Minibinder swaps against a TIGR02301 family protein

The binder covered a mostly helical surface of a TIGR02301 family protein from Alphaproteobacteria. A helix in the middle of the target chain and another at its C-terminal end offered nonpolar side chains bordered by charged ones, and the first helix of the 86-residue binder lay along them.

Target sequence: MRVHTAAMAVGCLLMAAPAAHAQDAKPYDEQLMRLSEILGAVHYLRELCLANDGQRWRDHMRTLIDAETASAQRKARITRSFNQGYRSYSRTYTTCTPSAQTAIERFMIEAVELTDALVEKAP

Starting binder: MSISLFILQLELFEDLYEYLLKNNKNSDKYVEVIKKAVKAIRKVEKLYDLFEKQPLPKEEKEEAYKKLKKRFKKFLKEFEKEIKKK

Predicted structure:
């Protein structure tokens, strides 16, 4: 009796973990994570170019998290995407070149476009 | 639509247009149009903050937010049209 109960509990636990992640998915998640990544990239590039923005781009990420009514998992995913964007561009750009300035502009435009799509799709 | 998503959209739009104003060597006409856009965005943010803090019925707040959102979308459309005239 105890062996059968323990086996059922383990099996249910393993299957439940993937289902819990899937139930948290939204149809706009790709756009959401891309926006989060862009906020991180811009945060780095603006620091690199001495923009003196302080915590502005992290504050934008916090607003995005609050807008999602995010579960702990979605909050962590947004934060990871932000950090990935920051890290990816810190490895690519080490000085504020004209191409870094061009990237900032292109990312800011894409960010606005992504928010327009997200605002349109939010209930 | 989340109100926080709308606020984020306003903030990112302001960030973009302040960046363009500072780093863009467009004609005086484009600079003036961009300056008006930044002022309009800040007015919308101020109105949102005002409505949020008022002890209004929930229905009136929702109606006010709908009007504010609609005005902002109309403004974006008109502004993009002005920028693309060149």

All structures and outcomes here were computed from models of the interface, and none was measured. Each mutant carried swaps in the binder and was compared with the baseline, the best design up to that point.

Leu16→Asp was predicted to diminish binding. In the binder's first helix, the leucine had rested on target Met108, Ile109 and Val112, and aspartate lost Ile109. A charge was probably a poor match for this nonpolar patch.

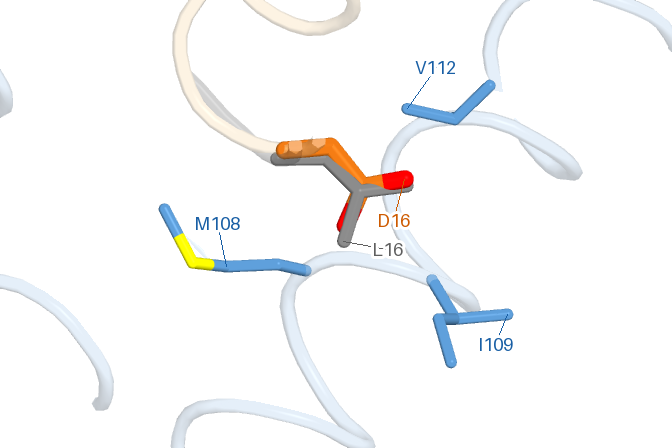
Leu16→Asp near target Met108, Ile109 and Val112, with the old side chain gray, the new one orange and target residues blue. These views use one predicted model apiece and draw its polar contacts as dashes; the discussion ignores those that don't recur across predictions.

Leu5→Tyr was predicted to boost binding greatly and became the baseline. Near the start of the first helix, leucine had reached only target Leu118 and Val119. Tyrosine kept both, added Leu64, Ala67 and Ala122, and hydrogen-bonded to Glu68. Its ring apparently spanned the two target helices, with the hydroxyl finding a polar partner at the edge.

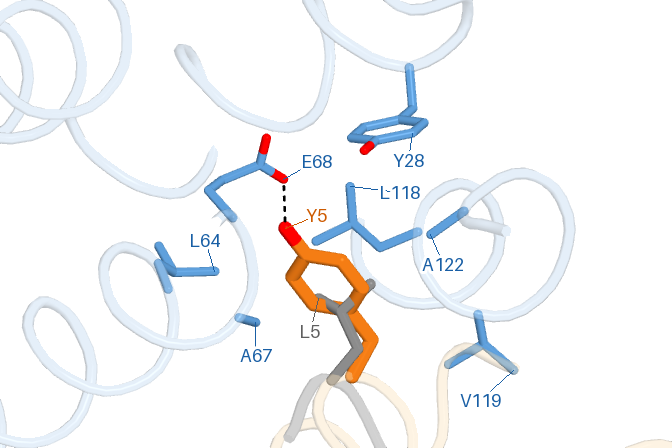
Leu5→Tyr with target Leu64, Ala67, Glu68, Leu118, Val119 and Ala122.

Leu8→Phe/Tyr19→Gly/Leu20→Asn scored far below the baseline. Phe8 added contacts with target Leu35 and Thr115, but Gly19 gave up the tyrosine's packing against Ile104, Glu105 and Met108 and its hydrogen bond to the Gln101 backbone. Asn20 let go of Glu105. Stripping this end of the helix plausibly outweighed any gain at position 8.

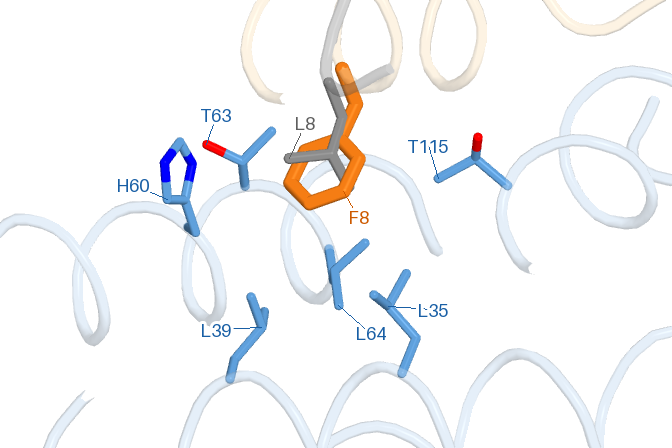
Leu8→Phe among target Leu35, Leu39, His60, Thr63, Leu64 and Thr115.

With Phe13→Asp/Glu80→Asp/Lys86→Ser, the modelled interaction got weaker. Asp13 still met target Val112, but put a charge against a nonpolar side chain. Asp80, in the third helix, withdrew from target Glu113, losing both packing and a like-charge pairing, while terminal Ser86 made no lasting contact. No swap could be blamed individually.

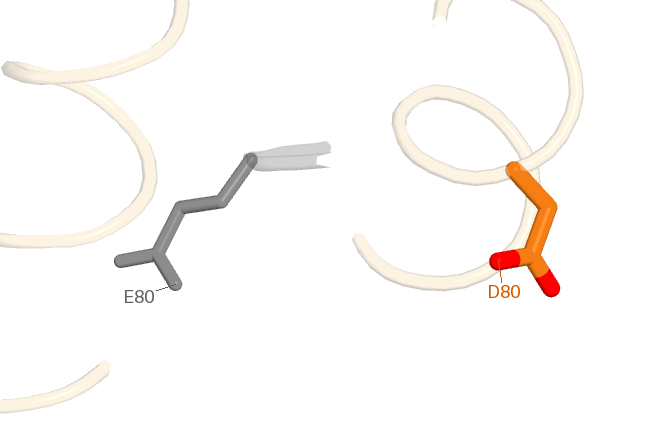
Glu80→Asp, with the old binder laid onto the new pose and no target residue near enough to draw.

Glu18→Lys/Tyr19→Asp was disfavored by the calculation. Position 18 had only grazed target Arg56 and now lost touch. Asp19 formed a salt bridge with target Arg46, which seemingly could not replace the tyrosine's broad packing and hydrogen bond.

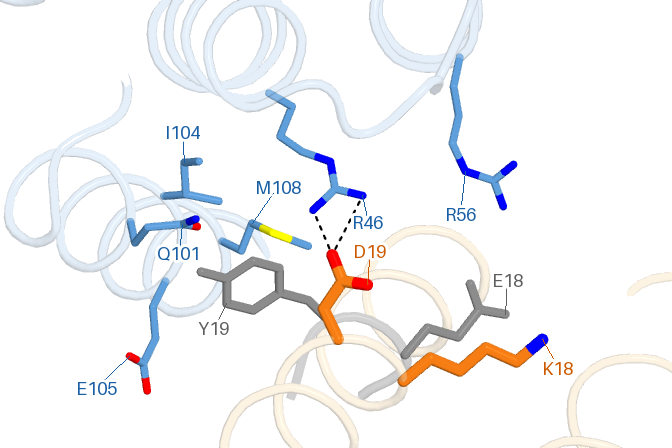
Tyr19→Asp and Glu18→Lys near target Arg46, Arg56, Gln101, Ile104, Glu105 and Met108.

Ser2→Phe was expected to hurt binding. In the binder's opening loop, serine had made a backbone hydrogen bond with target Pro123, whereas phenylalanine merely leaned on that proline. A bulky side chain may have kept the backbones from pairing.

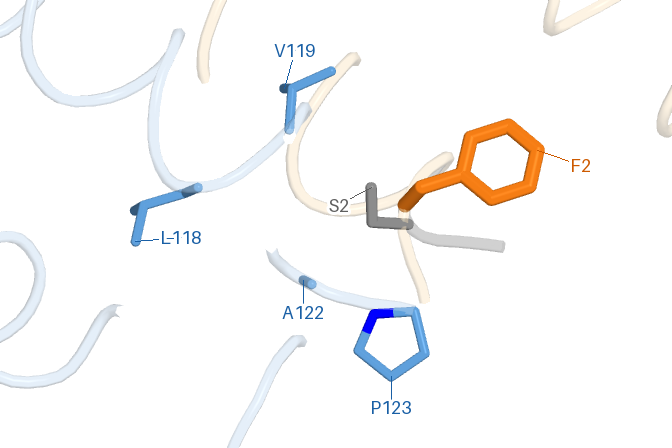
Ser2→Phe beside target Leu118, Val119, Ala122 and Pro123.

Tyr5→His/Leu12→Gln/Asp15→Ser scored far below the baseline. No reliable binding pose emerged, so the new contacts could not be read. The swaps removed the bridging tyrosine, Leu12's packing against target His60, and Asp15's salt bridge to Arg56 and hydrogen bond to His60. Losing these together may have left the helix without enough anchorage.

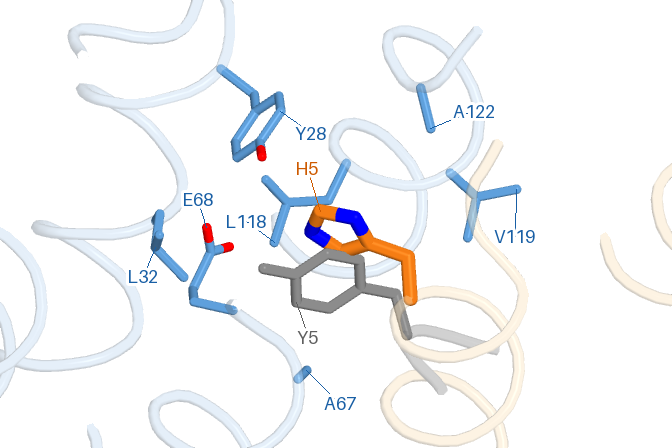
Tyr5→His with target Tyr28, Leu32, Ala67, Glu68, Leu118, Val119 and Ala122.

Ser2→Leu/Lys73→Pro/Ile83→Val was predicted to diminish binding sharply. Leu2 traded the backbone bond to target Pro123 for packing against Val119. In the third helix, Pro73 lost the lysine's salt bridge to target Glu120, and the shorter Val83 no longer reached Ile109. Proline may also have distorted that helix.

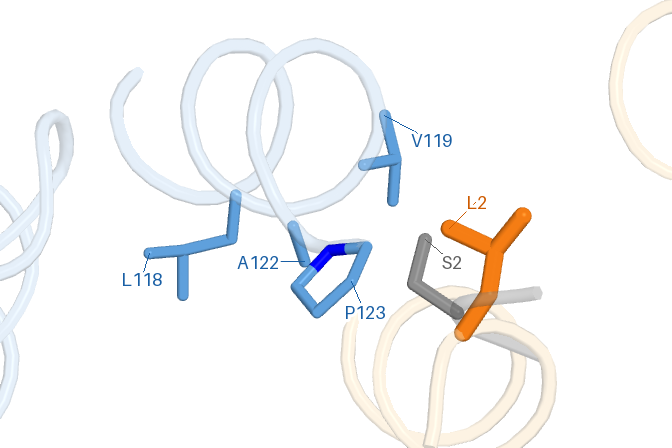
Ser2→Leu near target Leu118, Val119, Ala122 and Pro123.

Phe6→Met/Tyr19→Ser made the modelled interaction much weaker. Met6 settled against target Val119, which the phenylalanine had only brushed, but Ser19 retained just Met108 from the tyrosine's partners. As with glycine and aspartate, a small residue at 19 seemed unable to cover this surface, although the swap at 6 may have contributed.

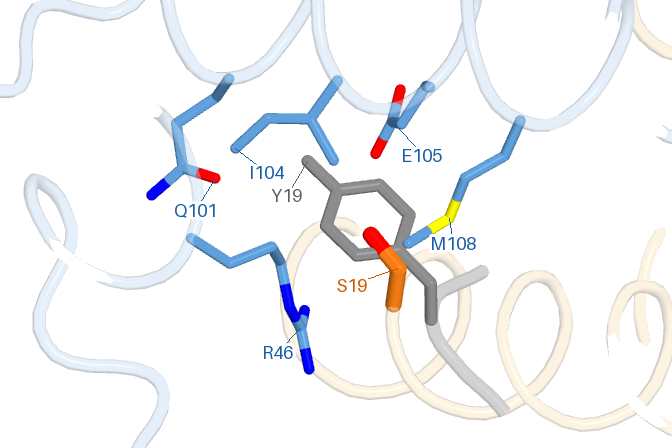
Tyr19→Ser near target Arg46, Gln101, Ile104, Glu105 and Met108.

Leu16→Trp/Leu20→Tyr scored below the baseline. Trp16 held target Met108 and Ile109 but lost Val112, and Tyr20 hardly reached Glu105, where leucine had packed. Taken with the aspartate result, this suggested that position 16 needed the right size as well as nonpolar character.

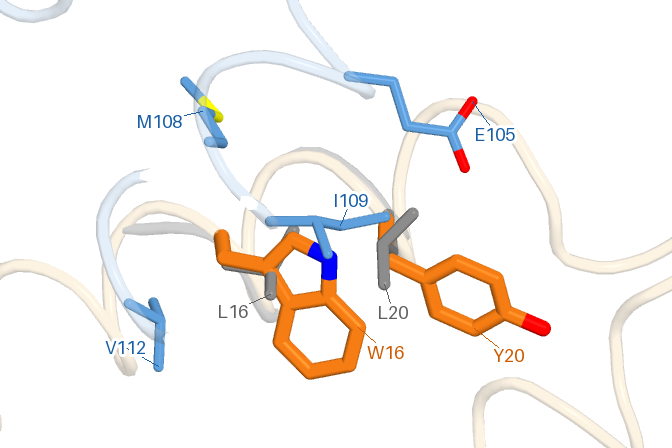
Leu16→Trp and Leu20→Tyr with target Glu105, Met108, Ile109 and Val112.

Gln9→Ile/Leu76→Tyr was expected to hurt. Gln9, in the first helix, had hydrogen-bonded to target Thr115 and Asp116. Isoleucine touched both but could bond to neither, likely a poor trade at a polar spot. In the third helix, position 76 exchanged contact with target Val112 for Asp116.

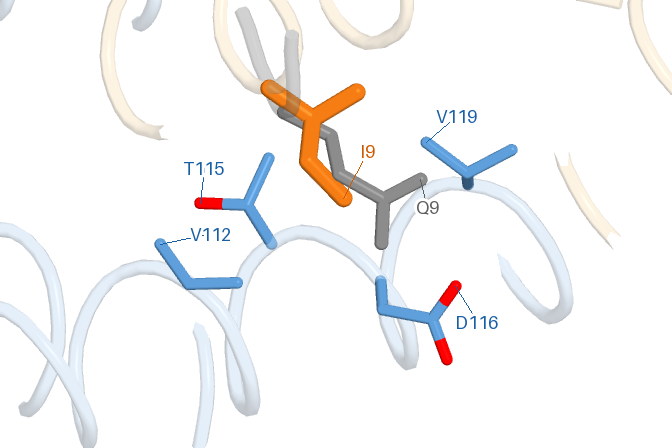
Gln9→Ile facing target Val112, Thr115, Asp116 and Val119.

The calculation disfavored Gln9→Tyr/Asp15→Glu/Ile83→Val. Glu15 preserved the aspartate's contacts with target Arg56, Trp57 and His60. Tyr9 packed against Val112, Thr115 and Asp116 without the glutamine's hydrogen bonds, and Val83 again fell short of Ile109. Those losses were the likelier causes.

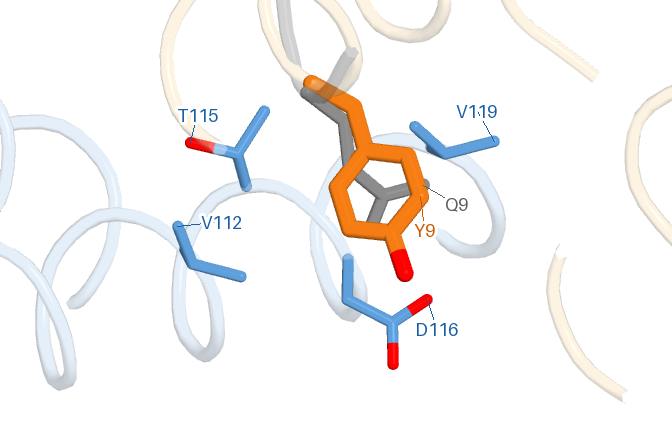
Gln9→Tyr facing target Val112, Thr115, Asp116 and Val119.

Lys69→His/Ile83→Leu/Lys84→Glu, all in the third helix, scored below the baseline. His69 kept target Val119 and gained a hydrogen bond to Asp116, while Leu83 stayed on Ile109. Glu84 gave up the lysine's salt bridge to target Glu113, and an acid on this acidic flank may have been unwelcome.

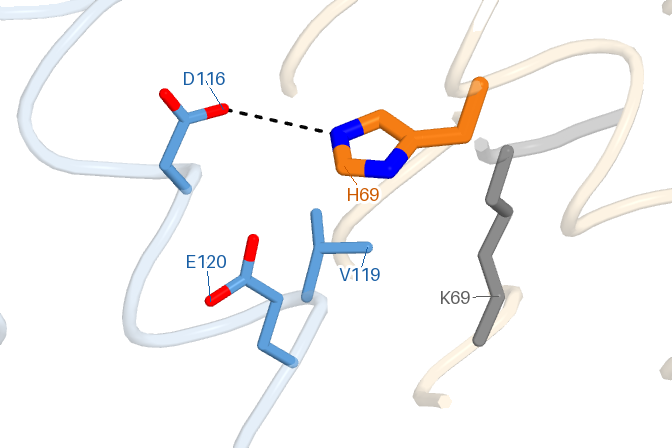
Lys69→His beside target Asp116, Val119 and Glu120.

Asn23→Arg/Lys69→His/Lys86→Met was predicted to boost binding, and all three swaps entered the baseline. Asparagine had scarcely reached target Gln101, whereas the longer Arg23 packed against it and hydrogen-bonded to it. His69 bonded to target Asp116 and extended its packing from Val119 to Asp116 and Glu120. Met86 had no stable partner. The new polar contacts plausibly helped, but no swap was isolated. Binder Lys84 lost its salt bridge here too, so that loss alone was unlikely to explain the previous result.

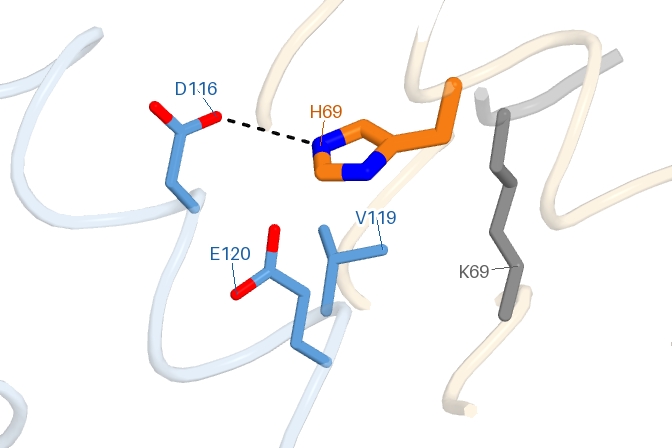
Lys69→His with target Asp116, Val119 and Glu120.

Leu76→Tyr scored about level with the baseline, which was left unchanged. Tyrosine kept target Val112, added Glu113 and hydrogen-bonded to the Ile109 backbone. These extra contacts brought no clear predicted benefit.

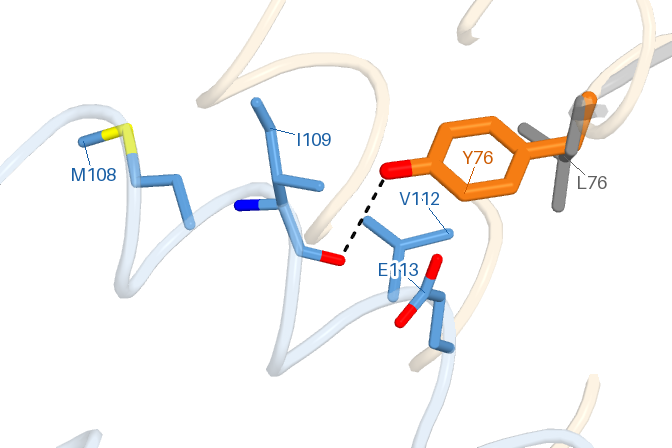
Leu76→Tyr near target Met108, Ile109, Val112 and Glu113.

With Phe13→Leu/Leu76→Tyr, the modelled interaction got stronger, and both swaps were carried forward. Leu13 packed against target Val112, which Phe13 had only skimmed in the baseline, while Tyr76 now had no persistent contact. Since the tyrosine alone had been neutral, the gain pointed to Leu13, perhaps a neater fit against the valine, or to the two acting together.

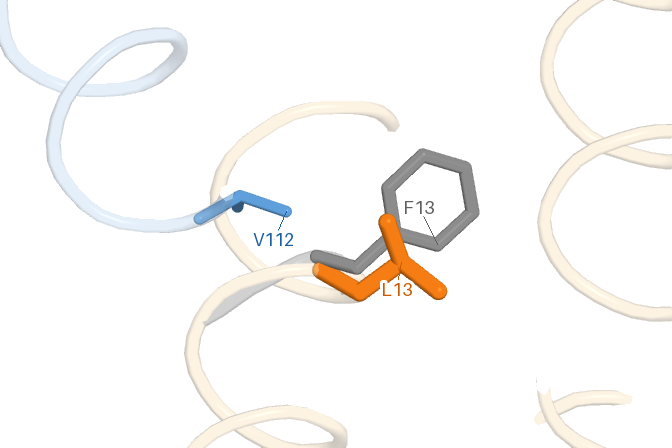
Phe13→Leu next to target Val112.

Phe6→Leu/Leu20→Met was disfavored by the calculation. Both first-helix positions kept their partners, target Val119 and Glu105 respectively. Elsewhere, binder Leu16 lost target Val112, binder Phe51 lost Val119, and binder Glu11 lost its hydrogen bond to His60, suggesting a shift in the wider fit.

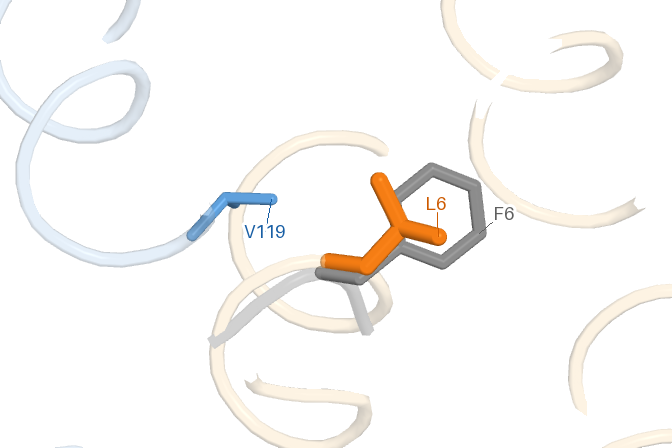
Phe6→Leu against target Val119.

Phe6→Leu alone was predicted to diminish binding greatly. Leucine still touched target Val119, but binder Leu16 and Phe51 again lost their contacts with Val112 and Val119. The ring may have supported the packing around it, which would also fit the poor showing of the Met6 mutant. The contacts did not explain why the loss was smaller with Met20 present.

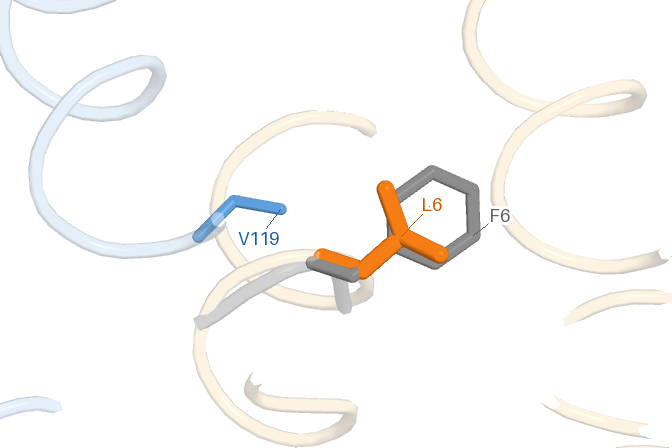
Phe6→Leu with target Val119.

The best design overall combined Leu5→Tyr/Phe13→Leu/Asn23→Arg/Lys69→His/Leu76→Tyr/Lys86→Met. It scored far above the starting binder, and its interface was predicted with confidence.

Final binder: MSISYFILQLELLEDLYEYLLKRNKNSDKYVEVIKKAVKAIRKVEKLYDLFEKQPLPKEEKEEAYKKLHKRFKKFYKEFEKEIKKM

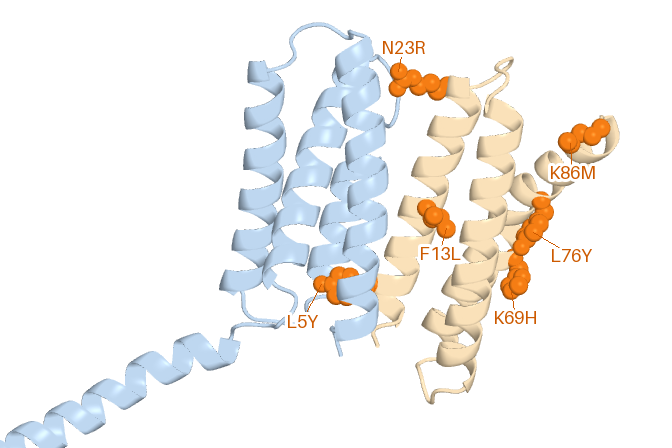
The whole final complex, with the target pale blue, the binder pale orange and side chains that differ from the start as orange spheres.

The predictions favored a first helix anchored by a tyrosine near each end. Binder Tyr5 bridged target Leu64, Leu118 and their neighbors while bonding to Glu68, and Tyr19 covered Ile104, Glu105 and Met108 while bonding to Gln101. Between them, the favored binder had phenylalanine at 6 by target Val119, and leucines at 13 and 16 against the patch around Val112. Leucines at 8 and 12 lay on target His60, though neither was tested alone.

At the polar edges, the favored design had glutamine at 9 for target Thr115 and Asp116, an acid at 15 for Arg56 and His60, and a small residue at 2 whose backbone paired with the target's tail. Arg23, which also formed a salt bridge to target Glu105 in the final model, and His69 were favored as part of a group.

The calculation argued against a charge at 16, bulk at 2 and leucine at 6. From combined swaps, it also argued against shrinking 19, losing the hydrogen bonds at 9, an acid at 13, oversized rings at 16 and 20, and proline in the third helix. Extra contacts did not by themselves bring stronger predicted binding.